Researcher: The starting design is a 74-residue minibinder against a DUF402 domain-containing protein from Streptomycetaceae.

Target: MTTTSLALKPDTAAPPAQQPLPEGAASLGRTWRISTNGGITLTGYLPPWADEDPSESDVPLEELSVKLVDLAHWRPFDGQMMRIHNPAHADGADLVAEASLFDGHVTCHPYSDDPQERTPYADVRVVDDLWLNHLTPEDLTRLTAQLRAQADHIENDVTPLLEAARGDWTARQSGRTDVVVYEPAGASIASAPIGAVRC

Starting design: GGKSKYIRISLSLSEEEIRRRVERFRRRYGGVAVIPAKDENGEPILVAVALEPRNRERSPGREAFDRRNGYPVR

Predicted structure:
Amino acid sequence: MTTTSLALKPDTAAPPAQQPLPEGAASLGRTWRISTNGGITLTGYLPPWADEDPSESDVPLEELSVKLVDLAHWRPFDGQMMRIHNPAHADGADLVAEASLFDGHVTCHPYSDDPQERTPYADVRVVDDLWLNHLTPEDLTRLTAQLRAQADHIENDVTPLLEAARGDWTARQSGRTDVVVYEPAGASIASAPIGAVRC
Amino acid sequence: GGKSKYIRISLSLSEEEIRRRVERFRRRYGGVAVIPAKDENGEPILVAVALEPRNRERSPGREAFDRRNGYPVR
Repeated sequence: MTTTSLALKPDTAAPPAQQPLPEGAASLGRTWRISTNGGITLTGYLPPWADEDPSESDVPLEELSVKLVDLAHWRPFDGQMMRIHNPAHADGADLVAEASLFDGHVTCHPYSDDPQERTPYADVRVVDDLWLNHLTPEDLTRLTAQLRAQADHIENDVTPLLEAARGDWTARQSGRTDVVVYEPAGASIASAPIGAVRC
Repeated sequence: GGKSKYIRISLSLSEEEIRRRVERFRRRYGGVAVIPAKDENGEPILVAVALEPRNRERSPGREAFDRRNGYPVR
């Protein structure tokens, strides 16, 4: 059992710094406030990295515990917008849609009953509903190393492979005898050379 | 029912008495957060609040992200 002596007499009335945060930083006050319908007002630390102020008014006293355990500090970060073929998204003609890859947020729940949720962590969306959840700085370092390795592989190995394969394909087109092209109904597609019919 | 999930603690109490009240509350409700507050008259107090289990069916990071993108008007 741990005593809570550190929290018993807060340095709350932080007589605080007048130094502005760098431009684009949200708030200098760095506190949130929850006022209740019983006249009590709670205050706490609002981190400068948080993008949203969780302050709220007229909170019923009987909801206070739930409100606090659900209170989150949150900061999103952008990903890469890409056009993705997603067969699970198929609704007829629109198999391709823009989706954001590797976006996400930094968050914590300072009053969560789970101590691991009280320390800031990241959730990174791979795509759609596929997430890498509860990442530490070490996890992010490992993730970025893996992504760099894959990017290097694509650049150094896959791109040259594709270039060579396209070169080979182009060179072979004039001599092909093994392809038959059927034109789709209502579409105009170039037919394969006549020799392809001999397959 | 009729049981409060918070208590008010005067800052005029000794640190030992504050600690004792917080511990009694913690034993009754499990976990506790002790948070600076002001009473109805603006006087500083402490509030000890029970730490209820979070509903993990709501992913906090996912929920916050979706809220920002799905709420066009406030």

How does it sit?

Modeller: The binder's second strand pairs with the backbone of target Thr41 and Thr43, while binder Ile35 lies on a hydrophobic patch. Its first helix touches target Leu8, its second touches target Trp74, and its loop arginines form salt bridges with target Asp70, Asp113 and Glu117. All structures and binding effects here are computed estimates that only experiments could confirm.

Researcher: What do the binder substitutions Ser4→Thr and Ile35→Phe do together?

Modeller: Ser4 has no lasting contact, and Ile35 touches target Leu42, Leu68 and Tyr111. This candidate scores above the start, so both substitutions carry forward. In a shifted pose, Phe35 also reaches target Trp32, and Thr4 hydrogen-bonds to the target backbone at Leu61, Glu62, Leu64 and Ser65. Fuller packing or the new bonds could explain the gain.

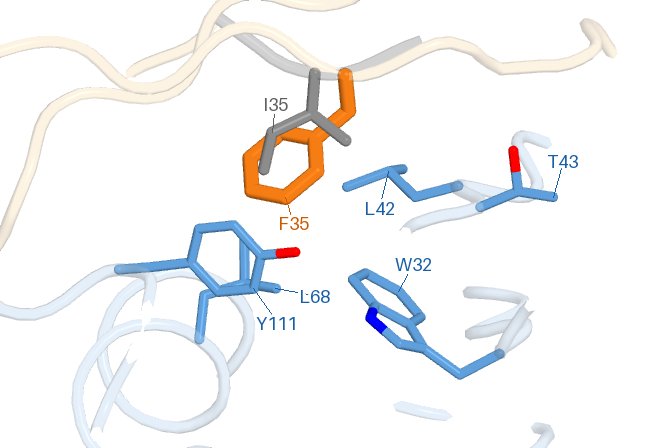
Ile35→Phe is shown with the old side chain gray, the new one orange, and target residues including Trp32, Leu42, Leu68 and Tyr111 blue. Dashes in these pictures mark polar contacts in a single prediction; some don't hold up in repeat predictions, and the text doesn't count them.

Researcher: What about Thr4→Ile with Leu13→Ile?

Modeller: Thr4 makes those backbone bonds, while Leu13 grazes target Lys9. Computed binding goes down. The pose moves, Ile13 has no stable contact, and Ile4 rests against target Leu61 and Glu62 without hydrogen bonds. Losing threonine's hydroxyl is a plausible cause, though Ile13 may contribute.

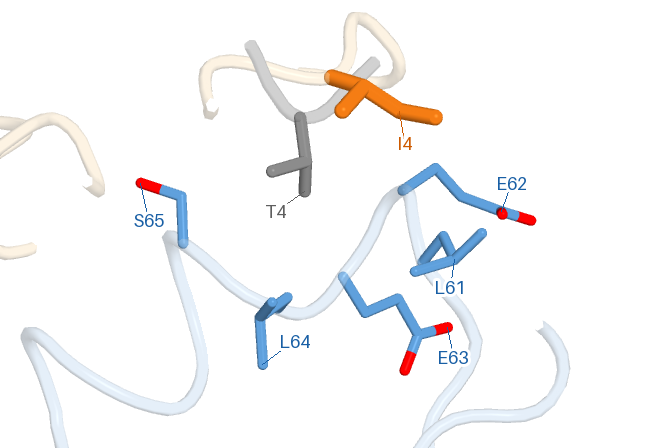
Thr4→Ile appears beside the target stretch from Leu61 to Ser65.

Researcher: And Ala64→Gly, in the second helix?

Modeller: Ala64 touches target Trp131. The candidate scores about level with the best design so far, so alanine stays. Gly64 gives up the contact, suggesting that this methyl group contributes little.

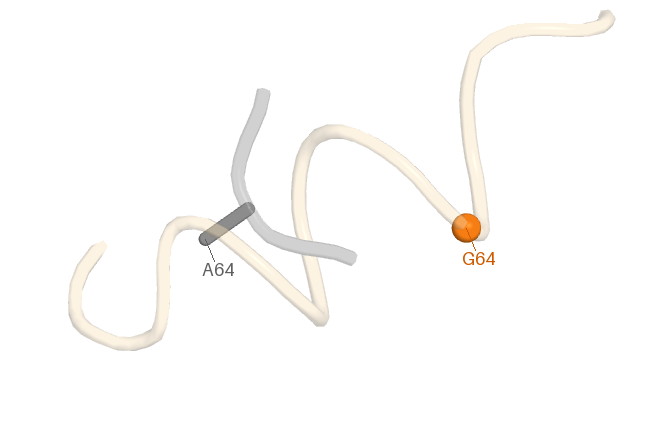
Ala64→Gly is shown with the old binder laid onto the new pose and no target residue near enough to draw.

Researcher: How do Tyr6→Arg and Tyr71→Ile fare?

Modeller: Tyr6, in the first strand, lies against target Ile40 and Leu61, and loop residue Tyr71 against target Arg125. Computed binding goes down sharply, and no reliable pose emerges. A charge probably suits those hydrophobic neighbours of Tyr6 poorly, but the two effects cannot be separated.

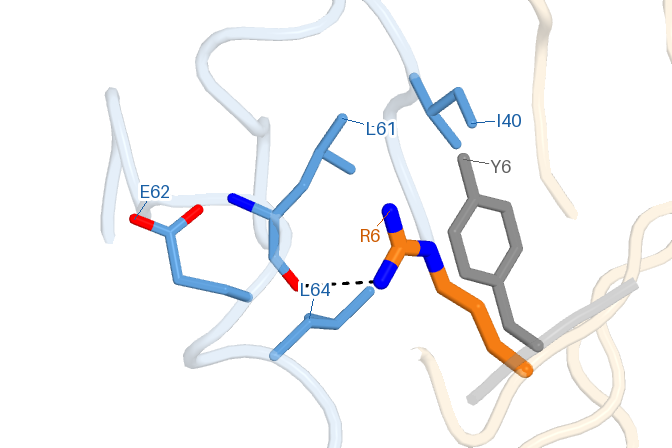
Tyr6→Arg is drawn with target Ile40, Leu61, Glu62 and Leu64.

Researcher: What happens with Arg19→Asn and Leu46→Pro?

Modeller: Both old residues touch target Leu8, and Leu46, in the third strand, also meets target Pro10. The pair scores below the best design so far. Neither replacement keeps those contacts, and binder Ile18 loses its hold nearby. Asparagine may be too short, or proline, lacking a backbone NH, may disturb the strand.

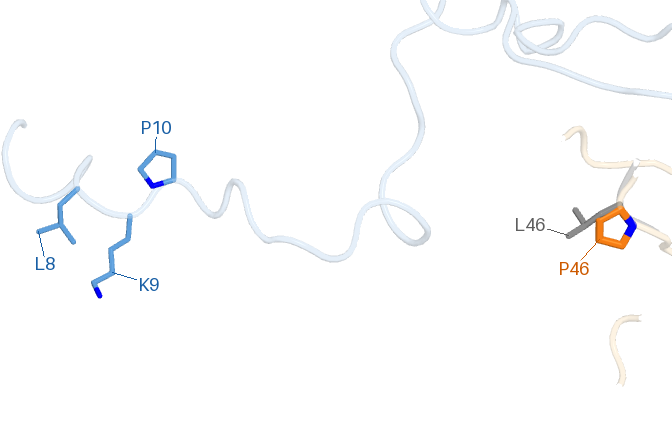
Leu46→Pro appears with target Leu8, Lys9 and Pro10.

Researcher: And Pro72→Asp?

Modeller: Pro72 sits in a loop with no consistent target partner. Computed binding is essentially unchanged, and proline stays. Asp72 finds no partner either, which probably explains why the charge is tolerated.

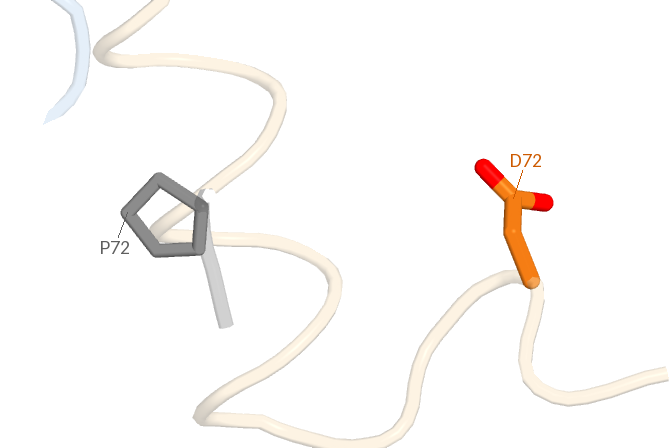
Pro72→Asp is shown with the old binder overlaid on the new pose and no target residue within drawing range.

Researcher: What does Phe35→Gly do?

Modeller: Phe35 lies among target Trp32, Leu42, Leu68 and Tyr111. This candidate scores far below the best design so far. Glycine holds none of these contacts, and the binder shifts. As a lone substitution, it suggests that the ring is an anchor, although glycine may also loosen the strand.

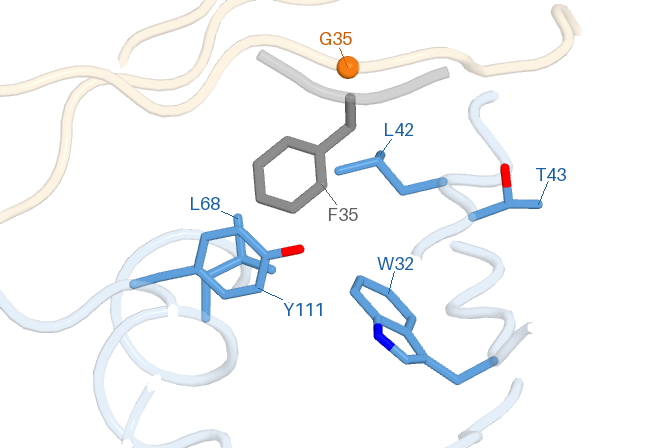
Phe35→Gly is drawn among target Trp32, Leu42, Leu68 and Tyr111.

Researcher: What about Phe35→Ser with Ala64→Trp?

Modeller: Phe35 fills that same patch, and Ala64 meets target Trp131. Computed binding goes down steeply, leaving no dependable pose to inspect. Small, polar serine probably cannot replace the ring, consistent with glycine's result, though the bulky tryptophan may also hurt.

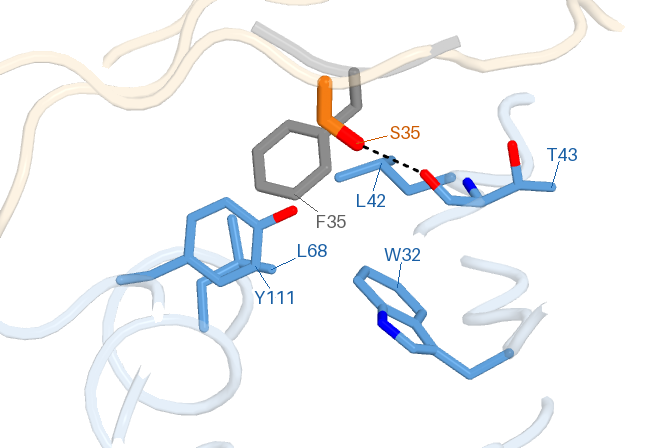
Phe35→Ser appears with target Trp32, Leu42, Leu68 and Tyr111.

Researcher: How about Thr4→Ser and Arg54→Ser?

Modeller: Thr4 bonds to the target helix backbone. Loop residue Arg54 forms salt bridges with target Asp70 and Glu117 and touches target Val69, His109 and Ser112. The candidate scores far below the best design so far. In the altered pose, Ser4 has no lasting contact and Ser54 only brushes target Asp113. Lost charge pairing may matter, as may threonine's methyl group, since serine retains a hydroxyl yet loses the bonds.

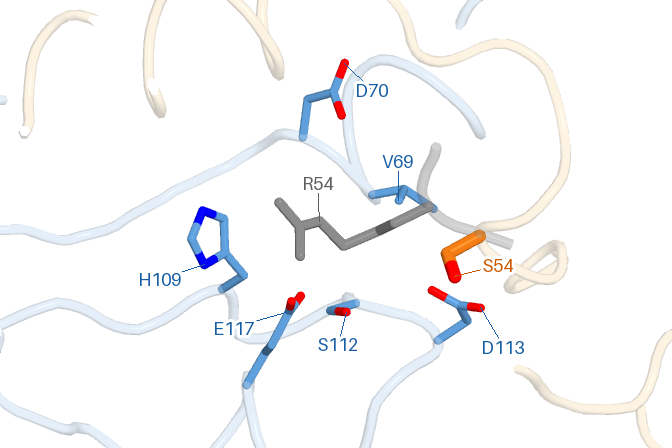
Arg54→Ser is shown with target residues including Asp70, His109, Asp113 and Glu117.

Researcher: And Asp39→Lys, in the second strand?

Modeller: Asp39 lightly touches target Gly39 and Ile40. Computed binding goes down. Lys39 just grazes that glycine, while the pose shifts and binder Tyr6 and Pro36 lose target Ile40 and Pro10, respectively. The position's own sparse contacts do not explain the drop.

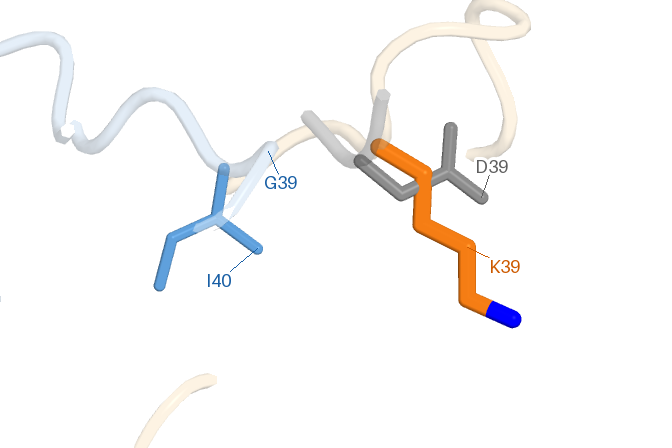
Asp39→Lys appears beside target Gly39 and Ile40.

Researcher: What comes of Leu51→Tyr with Arg74→Thr?

Modeller: Both are loop positions: Leu51 rests on target Val69 and Tyr111, and Arg74 skims target Asp70. Together they score far below the best design so far, with no trustworthy pose. Tyrosine may be too bulky for leucine's place, but its effect is not isolated.

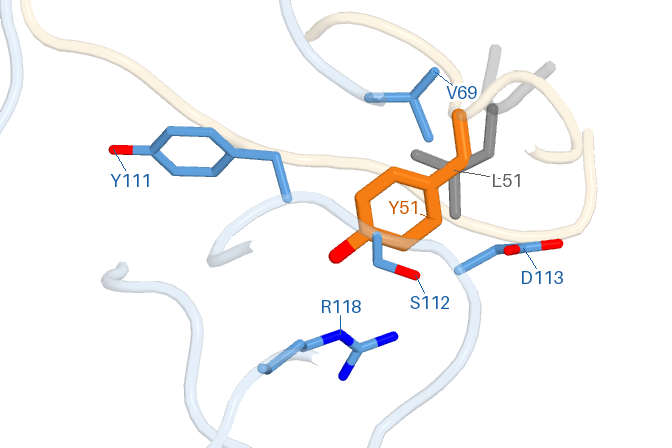
Leu51→Tyr is drawn with target residues including Val69, Tyr111 and Ser112.

Researcher: What about Glu52→Pro?

Modeller: Glu52, also in a loop, has only glancing contact with target Ser65 and Val69. Computed binding goes up, and the substitution carries forward. Pro52 settles against target Ser65, although binder Leu51 loses target Val69. Proline may stiffen the loop in a useful shape, and removing a negative charge near this acidic helix could help.

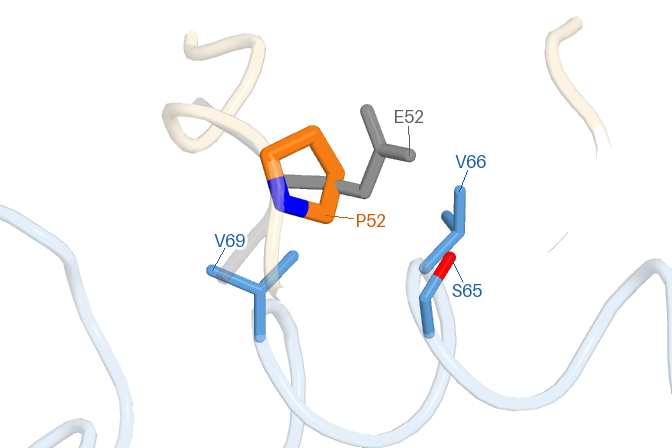
Glu52→Pro appears with target Ser65, Val66 and Val69.

Researcher: How do Lys38→Glu and Gly61→Val compare?

Modeller: Lys38 pairs with the backbone of target Thr41 but puts its positive charge near target Arg33. Gly61, in the second helix, has no regular contact. This candidate scores above the best design so far, and both substitutions are kept. Glu38 retains the backbone bond and forms a salt bridge with target Arg33, while Val61 meets target Trp74, His105 and Thr107 in a shifted pose. Turning repulsion into attraction and adding packing are both plausible contributors.

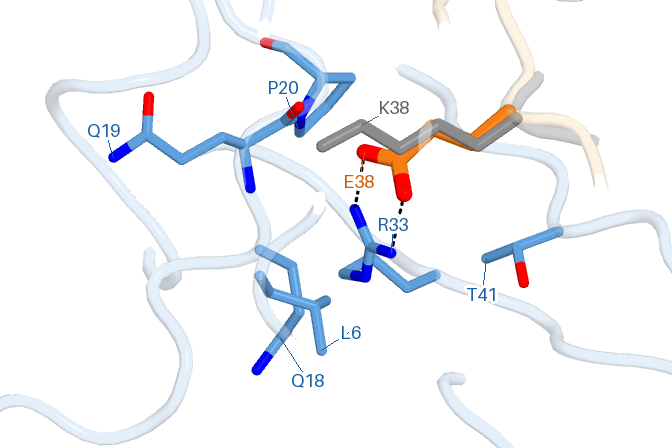
Lys38→Glu is shown with target residues including Arg33 and Thr41.

Researcher: And Tyr6→Phe with Glu40→Asn?

Modeller: Tyr6 touches target Ile40 and Leu61, and loop residue Glu40 makes a backbone bond with target Gly39. Computed binding hardly moves, so neither substitution is kept. Both replacements preserve those contacts, suggesting that the ring and the backbone matter more than the hydroxyl and the charge.

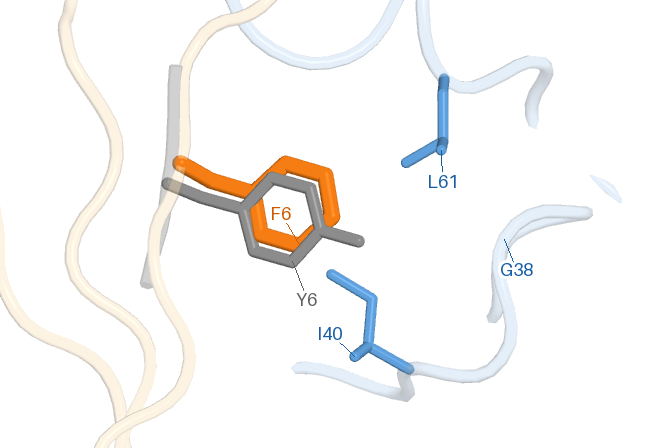
Tyr6→Phe is drawn beside target Gly38, Ile40 and Leu61.

Researcher: What does Arg68→Phe do?

Modeller: Arg68, in the second helix, forms salt bridges with target Asp51 and Glu52 and leans on target Trp74. The candidate scores about the same as the best design so far, and arginine stays. Phe68 makes no lasting contact, so the contacts do not explain the tie. Perhaps those bridges gain little over hydration by water.

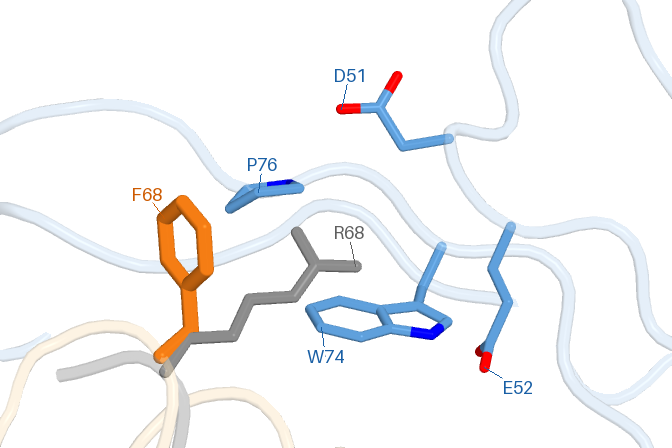
Arg68→Phe appears with target Asp51, Glu52, Trp74 and Pro76.

Researcher: How about Val61→Tyr?

Modeller: Val61 sits against target Trp74, His105 and Thr107. Computed binding goes down. Tyr61 keeps target Trp74 and reaches target Ala72, but loses the histidine and threonine. The larger ring probably cannot fit where valine does.

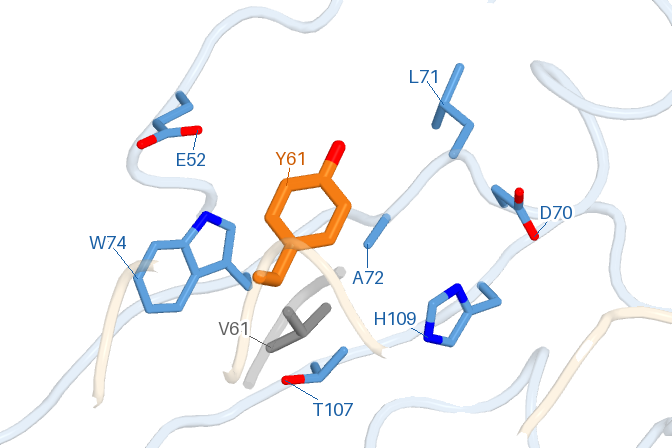
Val61→Tyr is shown with target residues including Ala72, Trp74 and Thr107.

Researcher: And Phe35→Trp?

Modeller: Phe35 contacts target Trp32, Leu42, Leu68 and Tyr111. The candidate scores far below the best design so far. Trp35 touches the same residues, but the pose shifts: binder Leu51 loses target Ser65 and Leu68, and binder Arg54 trades target Val69 for more contact with target Asp113. The larger ring may push the neighbouring loop out of place.

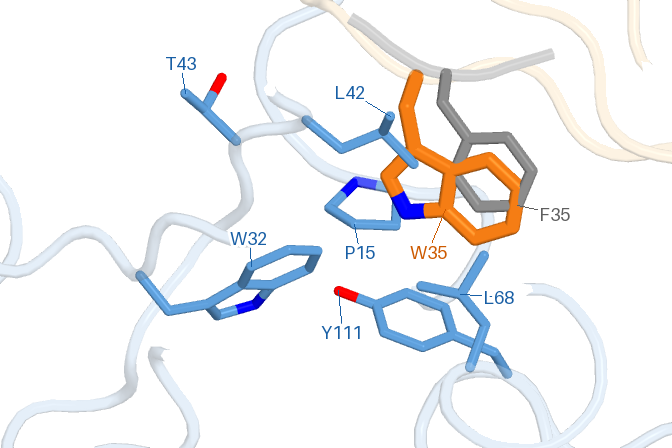
Phe35→Trp is shown among target Trp32, Leu42, Leu68 and Tyr111, with the old binder laid onto the new pose.

Researcher: Which design ranks highest overall?

Modeller: The one carrying Ser4→Thr, Ile35→Phe, Lys38→Glu, Glu52→Pro and Gly61→Val. It scores far above the start, and its interface is predicted with confidence.

Its sequence is: GGKTKYIRISLSLSEEEIRRRVERFRRRYGGVAVFPAEDENGEPILVAVALPPRNRERSPVREAFDRRNGYPVR

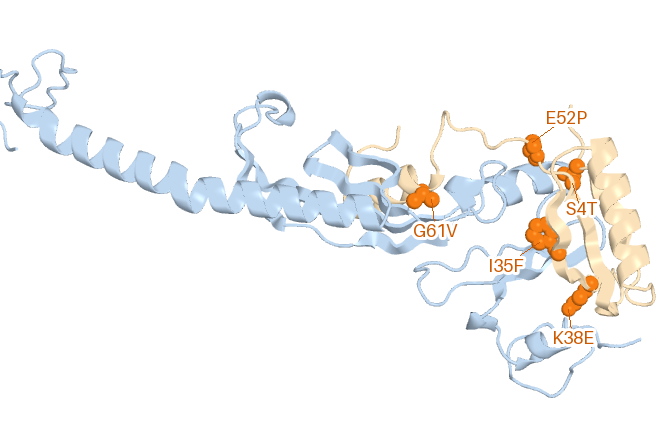
The whole final complex is shown with the target pale blue, the binder pale orange, and side chains that differ from the start as orange spheres.

Researcher: What does this target want from a binder?

Modeller: The predictions favor a strand paired with target Thr41 and Thr43, with phenylalanine at binder position 35 against target Trp32, Leu42, Leu68 and Tyr111. Size appears critical there, since glycine and tryptophan each score far lower. They also favor proline at binder position 52 and compact valine at 61, facing target Trp74, His105 and Thr107.

Paired substitutions give less certain support for binder Thr4 bonding to the target helix, an aromatic ring at binder position 6, and leucine at 51. The same caution applies to the charge pairs: binder Glu38 opposite target Arg33, and binder Arg54 opposite target Glu117.

On the binder, the predictions argue against lysine at 39 and tyrosine at 61 and, more tentatively, arginine at 6, proline at 46 and tyrosine at 51. Binder positions 64, 68 and 72 each tolerate the single substitution tried, so fit around the hydrophobic patch appears to deserve priority over them.